# Reshaping a minibinder for a cotton glycogen-binding domain

A histidine, with a ring that can both form hydrogen bonds and press against hydrophobic side chains, stands out among the strands of this binding site. The target is an AMP-activated protein kinase glycogen-binding domain-containing protein from cotton (Gossypium), possibly just one domain of it, and the binder has 88 residues. Every structure here is computed, and every verdict on binding is a prediction drawn from those structures, with nothing measured.

Target sequence: MMQIRNHPLVQKSTHYKDFHQEQKRAVMITWCFGGKRVAITGSWENWKTIEPLHSLGKDFIIIKMLPFGVYHYQFIVDELRRYAPNLPCEFDESGNAYNILDLHVFLNFVFHLDCRFIKQR

Starting binder: SDEEDVNFLKAFMTAVREQIGSGGDVIFYTPGNEIIVMSAEEAVRLAEKLAEKIEELVKEGKLDPEIYDVVKENYERFKKAVAKKQSQ

Predicted starting complex, target first:
């Protein structure tokens, strides 16, 4: 169960954008649509690498350290390119879909990590 | 795979160590414009569980013991760094 509460860092997004653009932030990217092997590729390294995600329960997760910015990415699920429909996405002129990571914008609430990401407390 | 588990733990510990001096909570950004928050204590417990999983893989012969030795050394330094920051 996800617990929502206010947290001061939500209020700092504009300040970090202006003065800490080069500082890397910890980003969790999750795939929750099954598969045996899940990997990711994205614009953060000009689509040059494919990185496997760690399996955590039914989900797959990766942590990336990225500066603020806008990135595009795709999942590779059992060797097939996929996008996560539950996350922001765009389509190119040929109709190919890819996900978007926008590290400039935060919603008005903060989720506390729950049992989905902690196997035992 | 076993390498994925090691890589994930290393990335997790790196992310935590870079943040523990800024207020105690650990923040992860997500593509959904939401933030995942955990306490330093929760972060240590998760890192511990991941390290235990890696240790079990070594005992089962699925992971090179030398890799576990490196991971364990990094994990012990991580615990020490977190404890030191919490005492400040």
């Amino acid at each position: 169960m996800m617990q929502i509460r206010n947290h001061p860092l939500v209020q700092k997004s504009t300040h970090y954008k202006d003065f800490h653009q080069e500082q890397k932030r910890a980003v969790m990217i999750t795939w929750c649509f099954g598969g045996k092997r899940v990997a990711i590729t994205g614009s953060w390294e000009n689509w040059k690498t494919i990185e496997p995600l760690h399996s955590l329960g039914k989900d797959f997760i990766i942590i990336k350290m990225l500066p603020f910015g806008v990135y595009h990415y795709q999942f590779i699920v059992d060797e097939l390119r996929r996008y996560a429909p539950n996350l922001p996405c765009e389509f190119d002129e040929s109709g190919n879909a890819y996900n978007i990571l926008d590290l400039h914008v935060f919603l008005n609430f903060v989720f506390h990590l729950d049992c989905r990401f902690i196997k035992q407390r | 795979s076993d390498e994925e588990d090691v890589n994930f733990l290393k990335a997790f510990m790196t992310a935590v160590r870079e943040q523990i001096g800024s207020g105690g909570d650990v923040i992860f950004y997500t593509p959904g414009n939401e933030i995942i928050v955990m306490s330093a204590e929760e972060a240590v417990r998760l890192a511990e569980k991941l390290a235990e999983k890696i240790e079990e893989l070594v005992k089962e012969g699925k992971l090179d013991p030398e890799i576990y030795d490196v991971v364990k050394e990094n994990y012990e330094r991580f615990k020490k760094a977190v404890a030191k920051k919490q005492s400040q």

At the start, the binder's first helix lies across the target's P52, H54, I61 and I63. Its first strand makes backbone hydrogen bonds to the target's A26 and M28, and its second to F111 and L113. Each round mutates the best design so far and is compared with it.

## Round 1: F to L at position 12

Problem: How is predicted binding affected by F to L at position 12?

Solution: Very negatively. F12, in the binder's first helix, rests against the target's I63, and with leucine no reliable complex emerges. Leucine is hydrophobic too, so the ring's size or flat face probably matters. F12 stays.

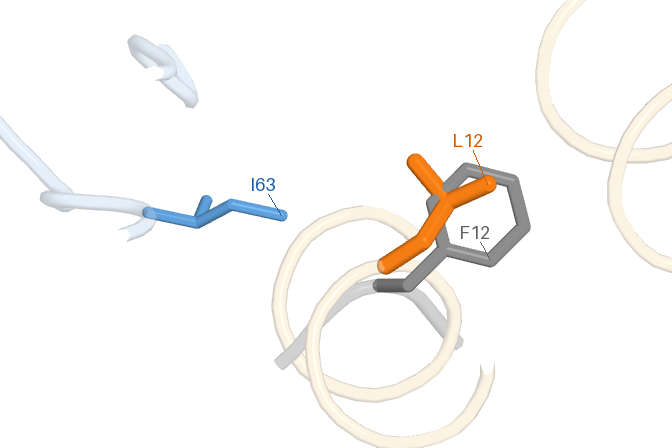
F to L at position 12 beside the target's I63, with the old side chain gray, the new one orange and target residues blue. Dashes in these pictures mark polar contacts in a single prediction; the text follows the consensus of the predictions, so the two can differ.

## Round 2: A to S at position 11

Problem: True or false: A to S at position 11 would cost the binder some predicted binding.

Solution: False; it is predicted to gain binding. Serine adds a hydroxyl to this small first-helix residue and touches the target's I63 just as alanine does, so the contacts leave the gain unexplained. S11 is carried forward.

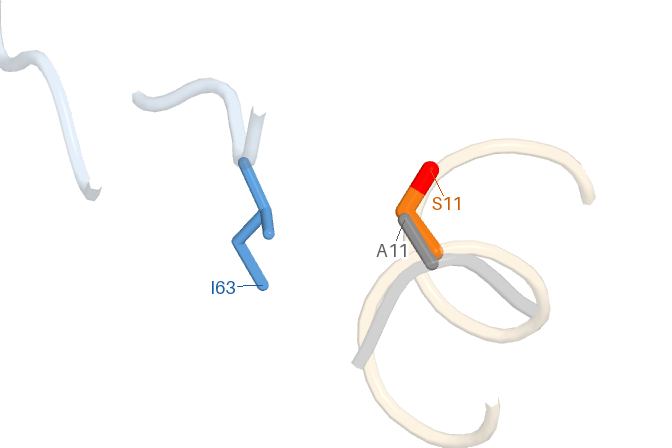
A to S at position 11, with the target's I63.

## Round 3: E to I at position 4, Y to I at position 29

Problem: Do E to I at position 4 and Y to I at position 29 leave predicted affinity intact?

Solution: No, it drops steeply. The binder's E4 lies against the target's P52, while Y29, on the first strand, meets the target's R25 and L103 and pairs its backbone with A26 and M28. The variant cannot be placed with confidence, and this round cannot apportion the blame. Both mutations are dropped.

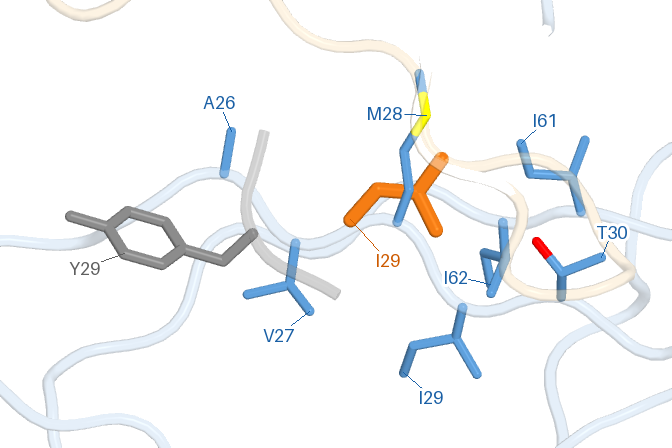
Y to I at position 29, overlaid on the earlier pose near the target's A26, V27 and M28.

## Round 4: Y to I at position 29, V to I at position 37

Problem: How does modelled binding respond to Y to I at position 29 with V to I at position 37?

Solution: It falls sharply, and the binding geometry becomes uncertain. Both binder strands change: the first loses the ring that meets the target's R25 and L103, and the second gains bulk where V37 touches the target's F111. Either could be responsible, and neither is kept.

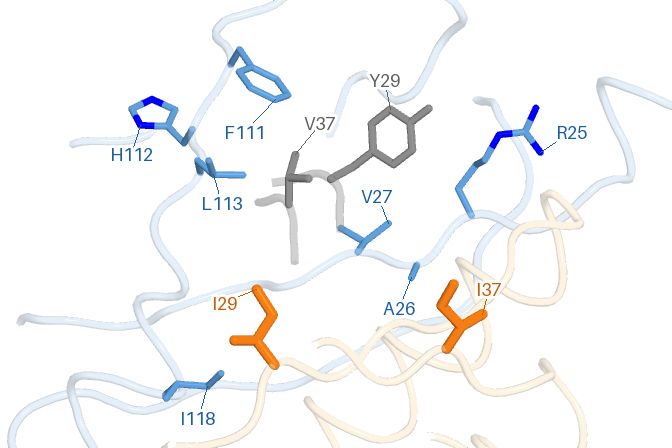
Y to I at position 29 and V to I at position 37, overlaid on the earlier pose near the target's R25, A26 and F111.

## Round 5: V to H at position 58

Problem: True or false: V to H at position 58 would reduce expected binding.

Solution: False; predicted binding is about the same. Neither residue makes lasting contact with the target from this spot in the binder's second helix, which likely explains the tolerance. With no clear gain, V58 stays.

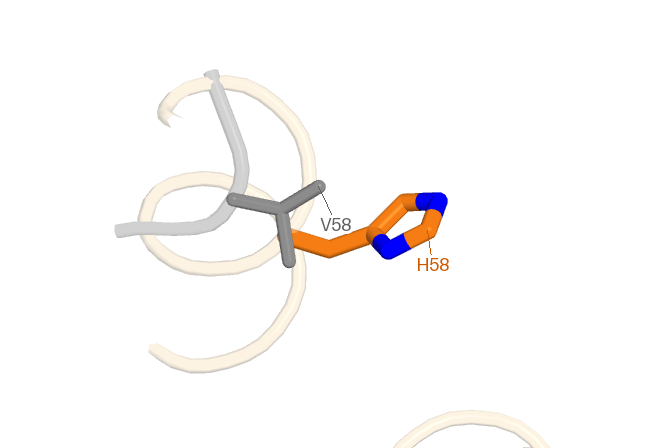
V to H at position 58, with no target residue near enough to draw.

## Round 6: V to I at position 37

Problem: Does V to I at position 37, alone, leave computed affinity intact?

Solution: No, it drops a long way. Valine sits against the target's F111, whereas isoleucine only grazes H112. The binder shifts, and its I36 loses contact with the target's M28, suggesting little room for an extra carbon. V37 remains.

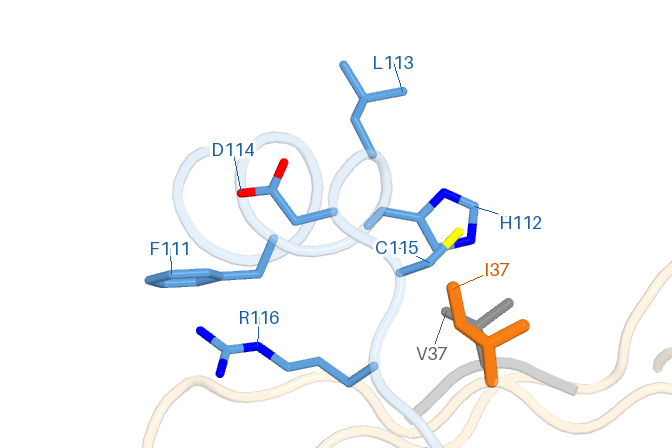
V to I at position 37, with the target's F111, H112 and L113.

## Round 7: E to I at position 4

Problem: How is predicted binding affected by E to I at position 4 on its own?

Solution: Very negatively. Glutamate leans on the target's P52, but isoleucine finds no consistent partner, so added hydrophobicity is evidently not enough. Rounds 3 and 4 thus each contain a mutation that is harmful alone, leaving the effect of isoleucine at position 29 unknown. E4 stays for now.

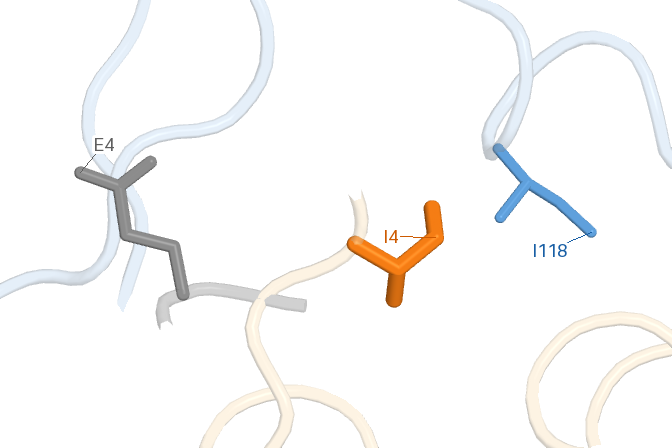
E to I at position 4, with the old binder laid onto the new pose and the target's I118 drawn.

## Round 8: P to G at position 31, I to L at position 36

Problem: True or false: P to G at position 31 with I to L at position 36 would cost predicted binding.

Solution: True, much of it is lost. The binder's loop residue P31 nestles among the target's I29, Y73, L87 and L101; glycine merely brushes L87, P88 and L101. The binder's L36 still meets the target's M28, as I36 does, but the pose moves. Losing proline's rigid ring may contribute, though the pair cannot show this. Both are discarded.

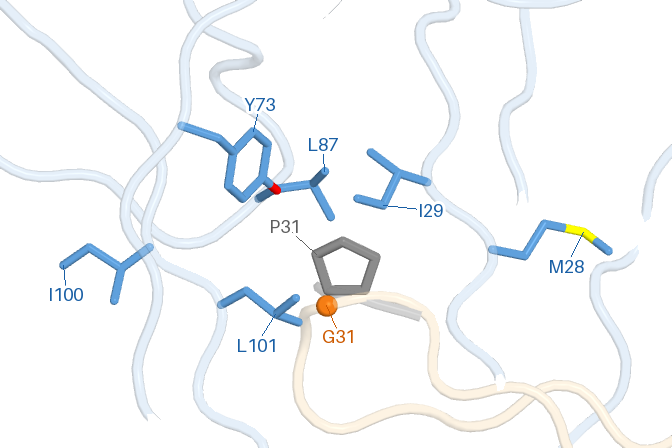
P to G at position 31, with the target's I29, Y73, L87 and L101.

## Round 9: L to V at position 50

Problem: Does L to V at position 50 leave expected affinity intact?

Solution: No, it falls heavily, and no dependable pose remains. The binder's L50 only skims the target's R121, which explains little. Valine is less suited to helices and may unsettle the binder's second one. L50 is retained.

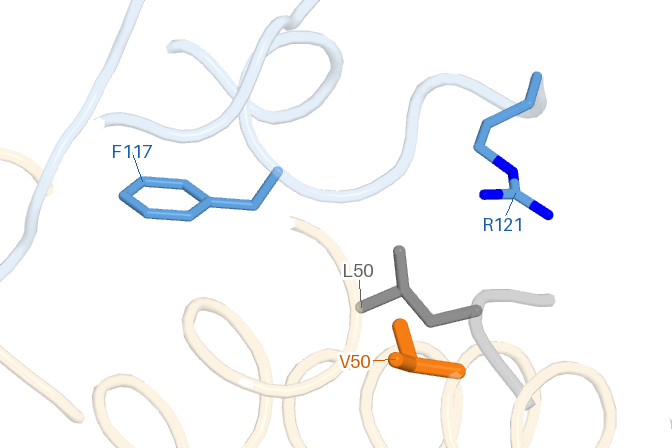
L to V at position 50, with the target's F117 and R121.

## Round 10: E to V at position 4, Q to N at position 19

Problem: How is predicted binding affected by E to V at position 4 with Q to N at position 19?

Solution: Positively. The binder's V4 meets the target's H54 as well as P52, and N19 lightly touches the target's K24 and M65 besides the A26 that glutamine brushes. Elsewhere, the binder's Y29 gains the target's F68, while S11 loses I63. Compact valine may suit the proline and histidine rings, but neither mutation can claim the gain alone. Both are carried forward.

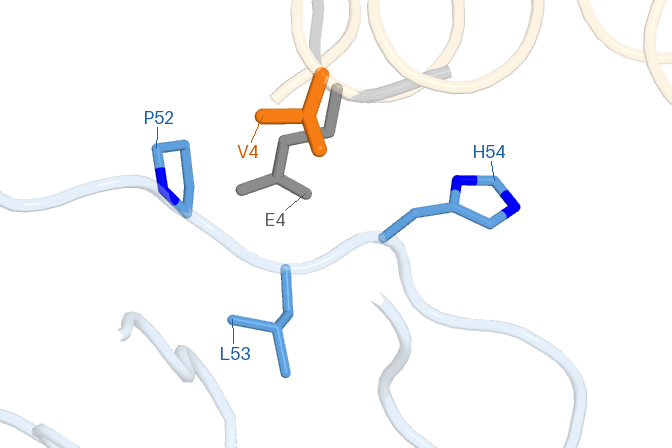
E to V at position 4, with the target's P52, L53 and H54.

## Round 11: I to W at position 35

Problem: True or false: I to W at position 35 would weaken modelled binding.

Solution: True, and severely. I35, on the binder's second strand, lies against the target's V110. With tryptophan no convincing complex forms, perhaps because its double ring is too bulky there. I35 stays.

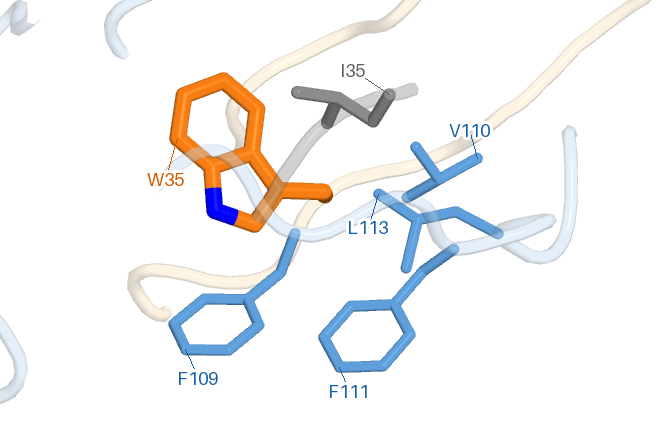
I to W at position 35, overlaid on the earlier pose near the target's F109, V110 and F111.

## Round 12: F to M at position 28, T to M at position 30

Problem: Do F to M at position 28 and T to M at position 30 leave predicted affinity intact?

Solution: No, it plunges, and the pose is in doubt. On the binder's first strand, F28 covers the target's A26 and M28, and T30 grazes M28 and L101. Flexible methionines may support this strand less well, though their separate effects are unknown. Neither is kept.

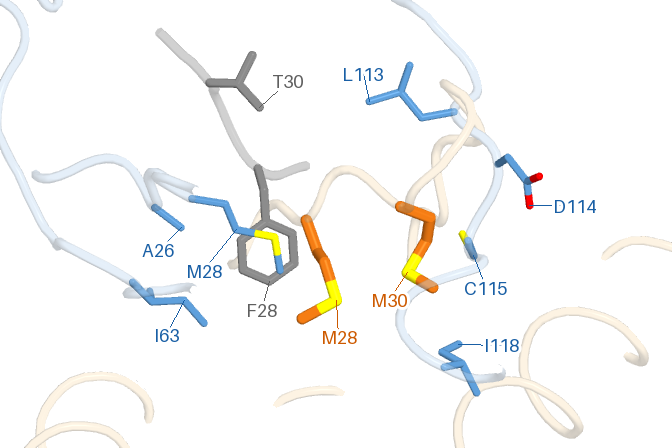
F to M at position 28 and T to M at position 30, overlaid on the earlier pose near the target's A26 and M28.

## Round 13: I to L at position 36

Problem: How does computed binding respond to I to L at position 36 alone?

Solution: Very badly, with no trustworthy placement. The binder's I36 bridges the target's M28 and L113. Leucine is the same size but branches farther from the backbone, so shape or strand preference probably matters. This mutation could also account for round 8. I36 remains.

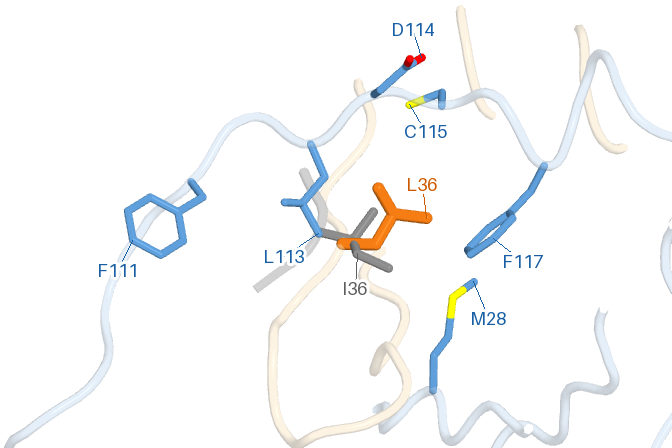
I to L at position 36, overlaid on the earlier pose near the target's M28 and L113.

## Round 14: Y to R at position 29, R to Q at position 45

Problem: True or false: Y to R at position 29 with R to Q at position 45 would cost predicted binding.

Solution: True; the loss is large and the docking unresolved. The binder's Y29 now contacts the target's R25, V27, F68 and L103, while R45, in the second helix, just reaches the target's I118. Arginine seems ill suited to a largely hydrophobic patch beside another positive charge, but it is not tested alone. Both are dropped.

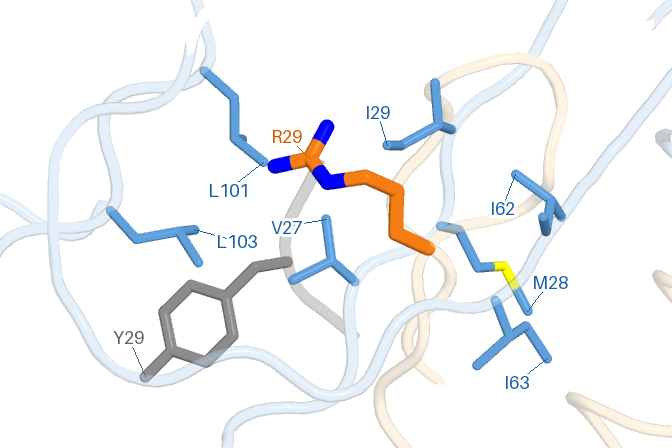
Y to R at position 29, overlaid on the earlier pose near the target's V27, M28 and L103.

## Round 15: P to G at position 31, R to A at position 45

Problem: Do P to G at position 31 and R to A at position 45 leave expected affinity intact?

Solution: No, it drops sharply, with no credible pose. The binder gives up the proline ring lodged among the target's I29, Y73, L87 and L101, along with a faint contact to I118. Proline looks the greater loss, but that is an inference. Neither mutation is kept.

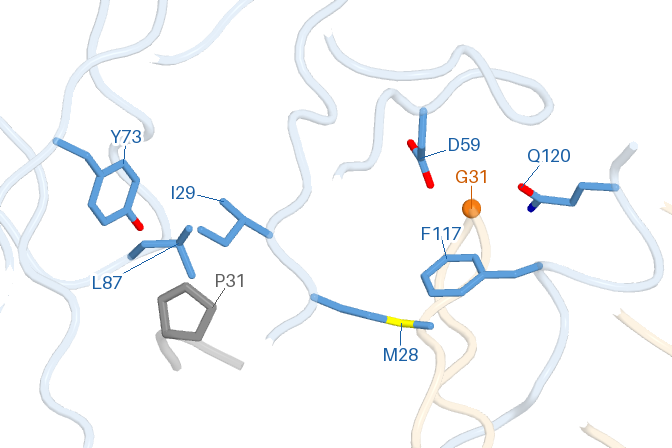
P to G at position 31, overlaid on the earlier pose near the target's I29, Y73 and L87.

## Round 16: V to I at position 4

Problem: How is predicted binding affected by V to I at position 4?

Solution: Negatively, though less drastically than in round 7. Isoleucine keeps valine's contacts with the target's P52 and H54, but the binder's I36 loses the target's L113. The larger side chain may subtly change how the binder sits. V4 stays.

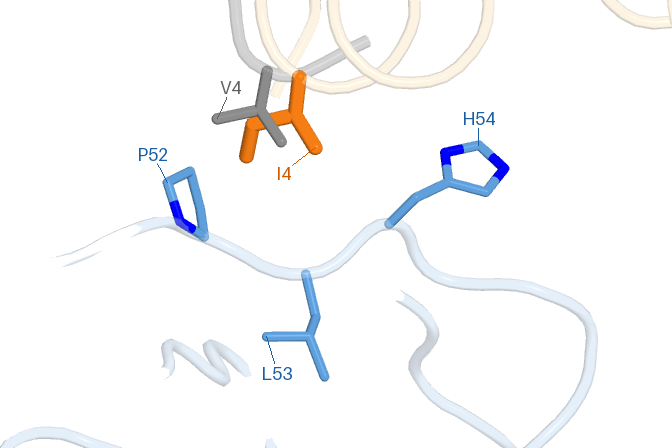
V to I at position 4, with the target's P52, L53 and H54.

## Round 17: F to N at position 12

Problem: True or false: F to N at position 12 would lower modelled binding.

Solution: True, by a wide margin. Small, polar asparagine replaces the ring that rests on the target's I63, and the complex cannot be modelled reliably. Together with round 1, this suggests a need for a large aromatic surface. F12 remains.

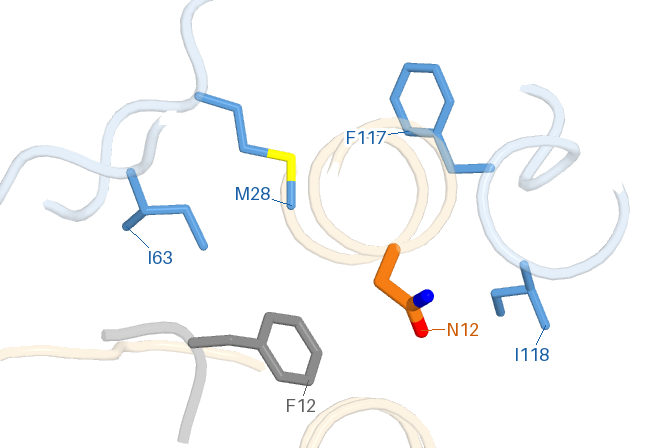
F to N at position 12, overlaid on the earlier pose near the target's M28 and I63.

## Round 18: I to P at position 35

Problem: Does I to P at position 35 leave predicted affinity intact?

Solution: No, it collapses, leaving no clear binding mode. Proline lacks a backbone amide hydrogen and probably distorts the binder's strand where I35 meets the target's V110. I35 is retained.

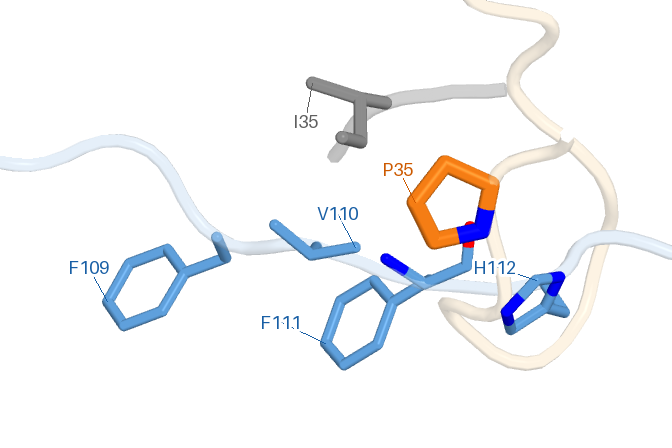
I to P at position 35, overlaid on the earlier pose near the target's V110 and F111.

## Round 19: N to V at position 19

Problem: How is expected binding affected by N to V at position 19?

Solution: Very negatively, and the pose becomes uncertain. The binder's N19 only brushes the target's K24, A26 and M65, so contacts hardly explain the drop. Valine may fit this part of the first helix poorly. N19 stays.

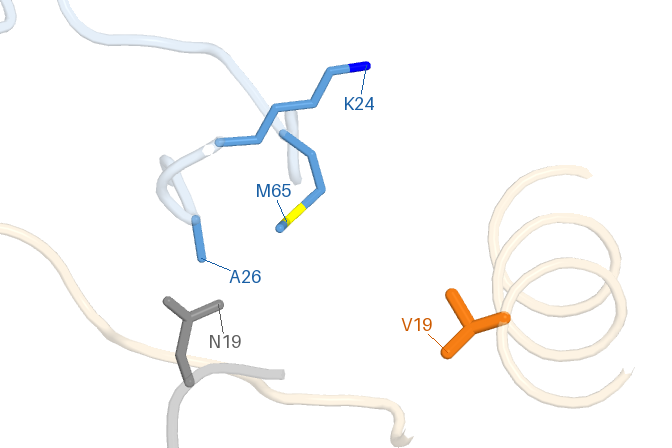
N to V at position 19, overlaid on the earlier pose near the target's K24, A26 and M65.

## The resulting design

The best design overall comes from round 10 and carries E to V at position 4, A to S at position 11 and Q to N at position 19. It is predicted to bind better than the starting design, with a confidently modelled interface.

Final binder: SDEVDVNFLKSFMTAVRENIGSGGDVIFYTPGNEIIVMSAEEAVRLAEKLAEKIEELVKEGKLDPEIYDVVKENYERFKKAVAKKQSQ

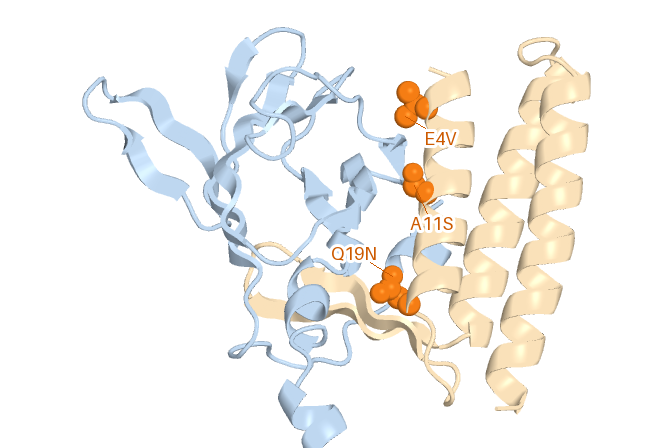
The whole final complex, with the target pale blue, the binder pale orange and side chains that differ from the start as orange spheres.

## What this target wants from a binder

Along the binder's first helix, the predictions favor compact V4 against the target's P52 and H54, D5 hydrogen bonding to H54, and aromatic F8 and F12 over I63. D5 and F8 are supported by their contacts only. Serine is preferred to alanine at position 11, and asparagine to valine at position 19.

On the first strand and its loop, the models place aromatic F28 over the target's A26 and M28, Y29 against R25, V27, F68 and L103, and rigid P31 among I29, Y73, L87 and L101. These look worth keeping, although each is mutated only alongside another position.

On the second strand, the predictions favor closely fitted, branched hydrophobic residues: I35 at the target's V110, I36 between M28 and L113, and V37 beside H112. The binder's E42, L46 and K49 complete the interface around the target's I118.

The predictions disfavor isoleucine at position 4, leucine or asparagine at position 12, and tryptophan or proline at position 35. They also warn against seemingly mild swaps to leucine at position 36, isoleucine at position 37 and valine at position 50, where exact shape appears to count for more than hydrophobicity alone.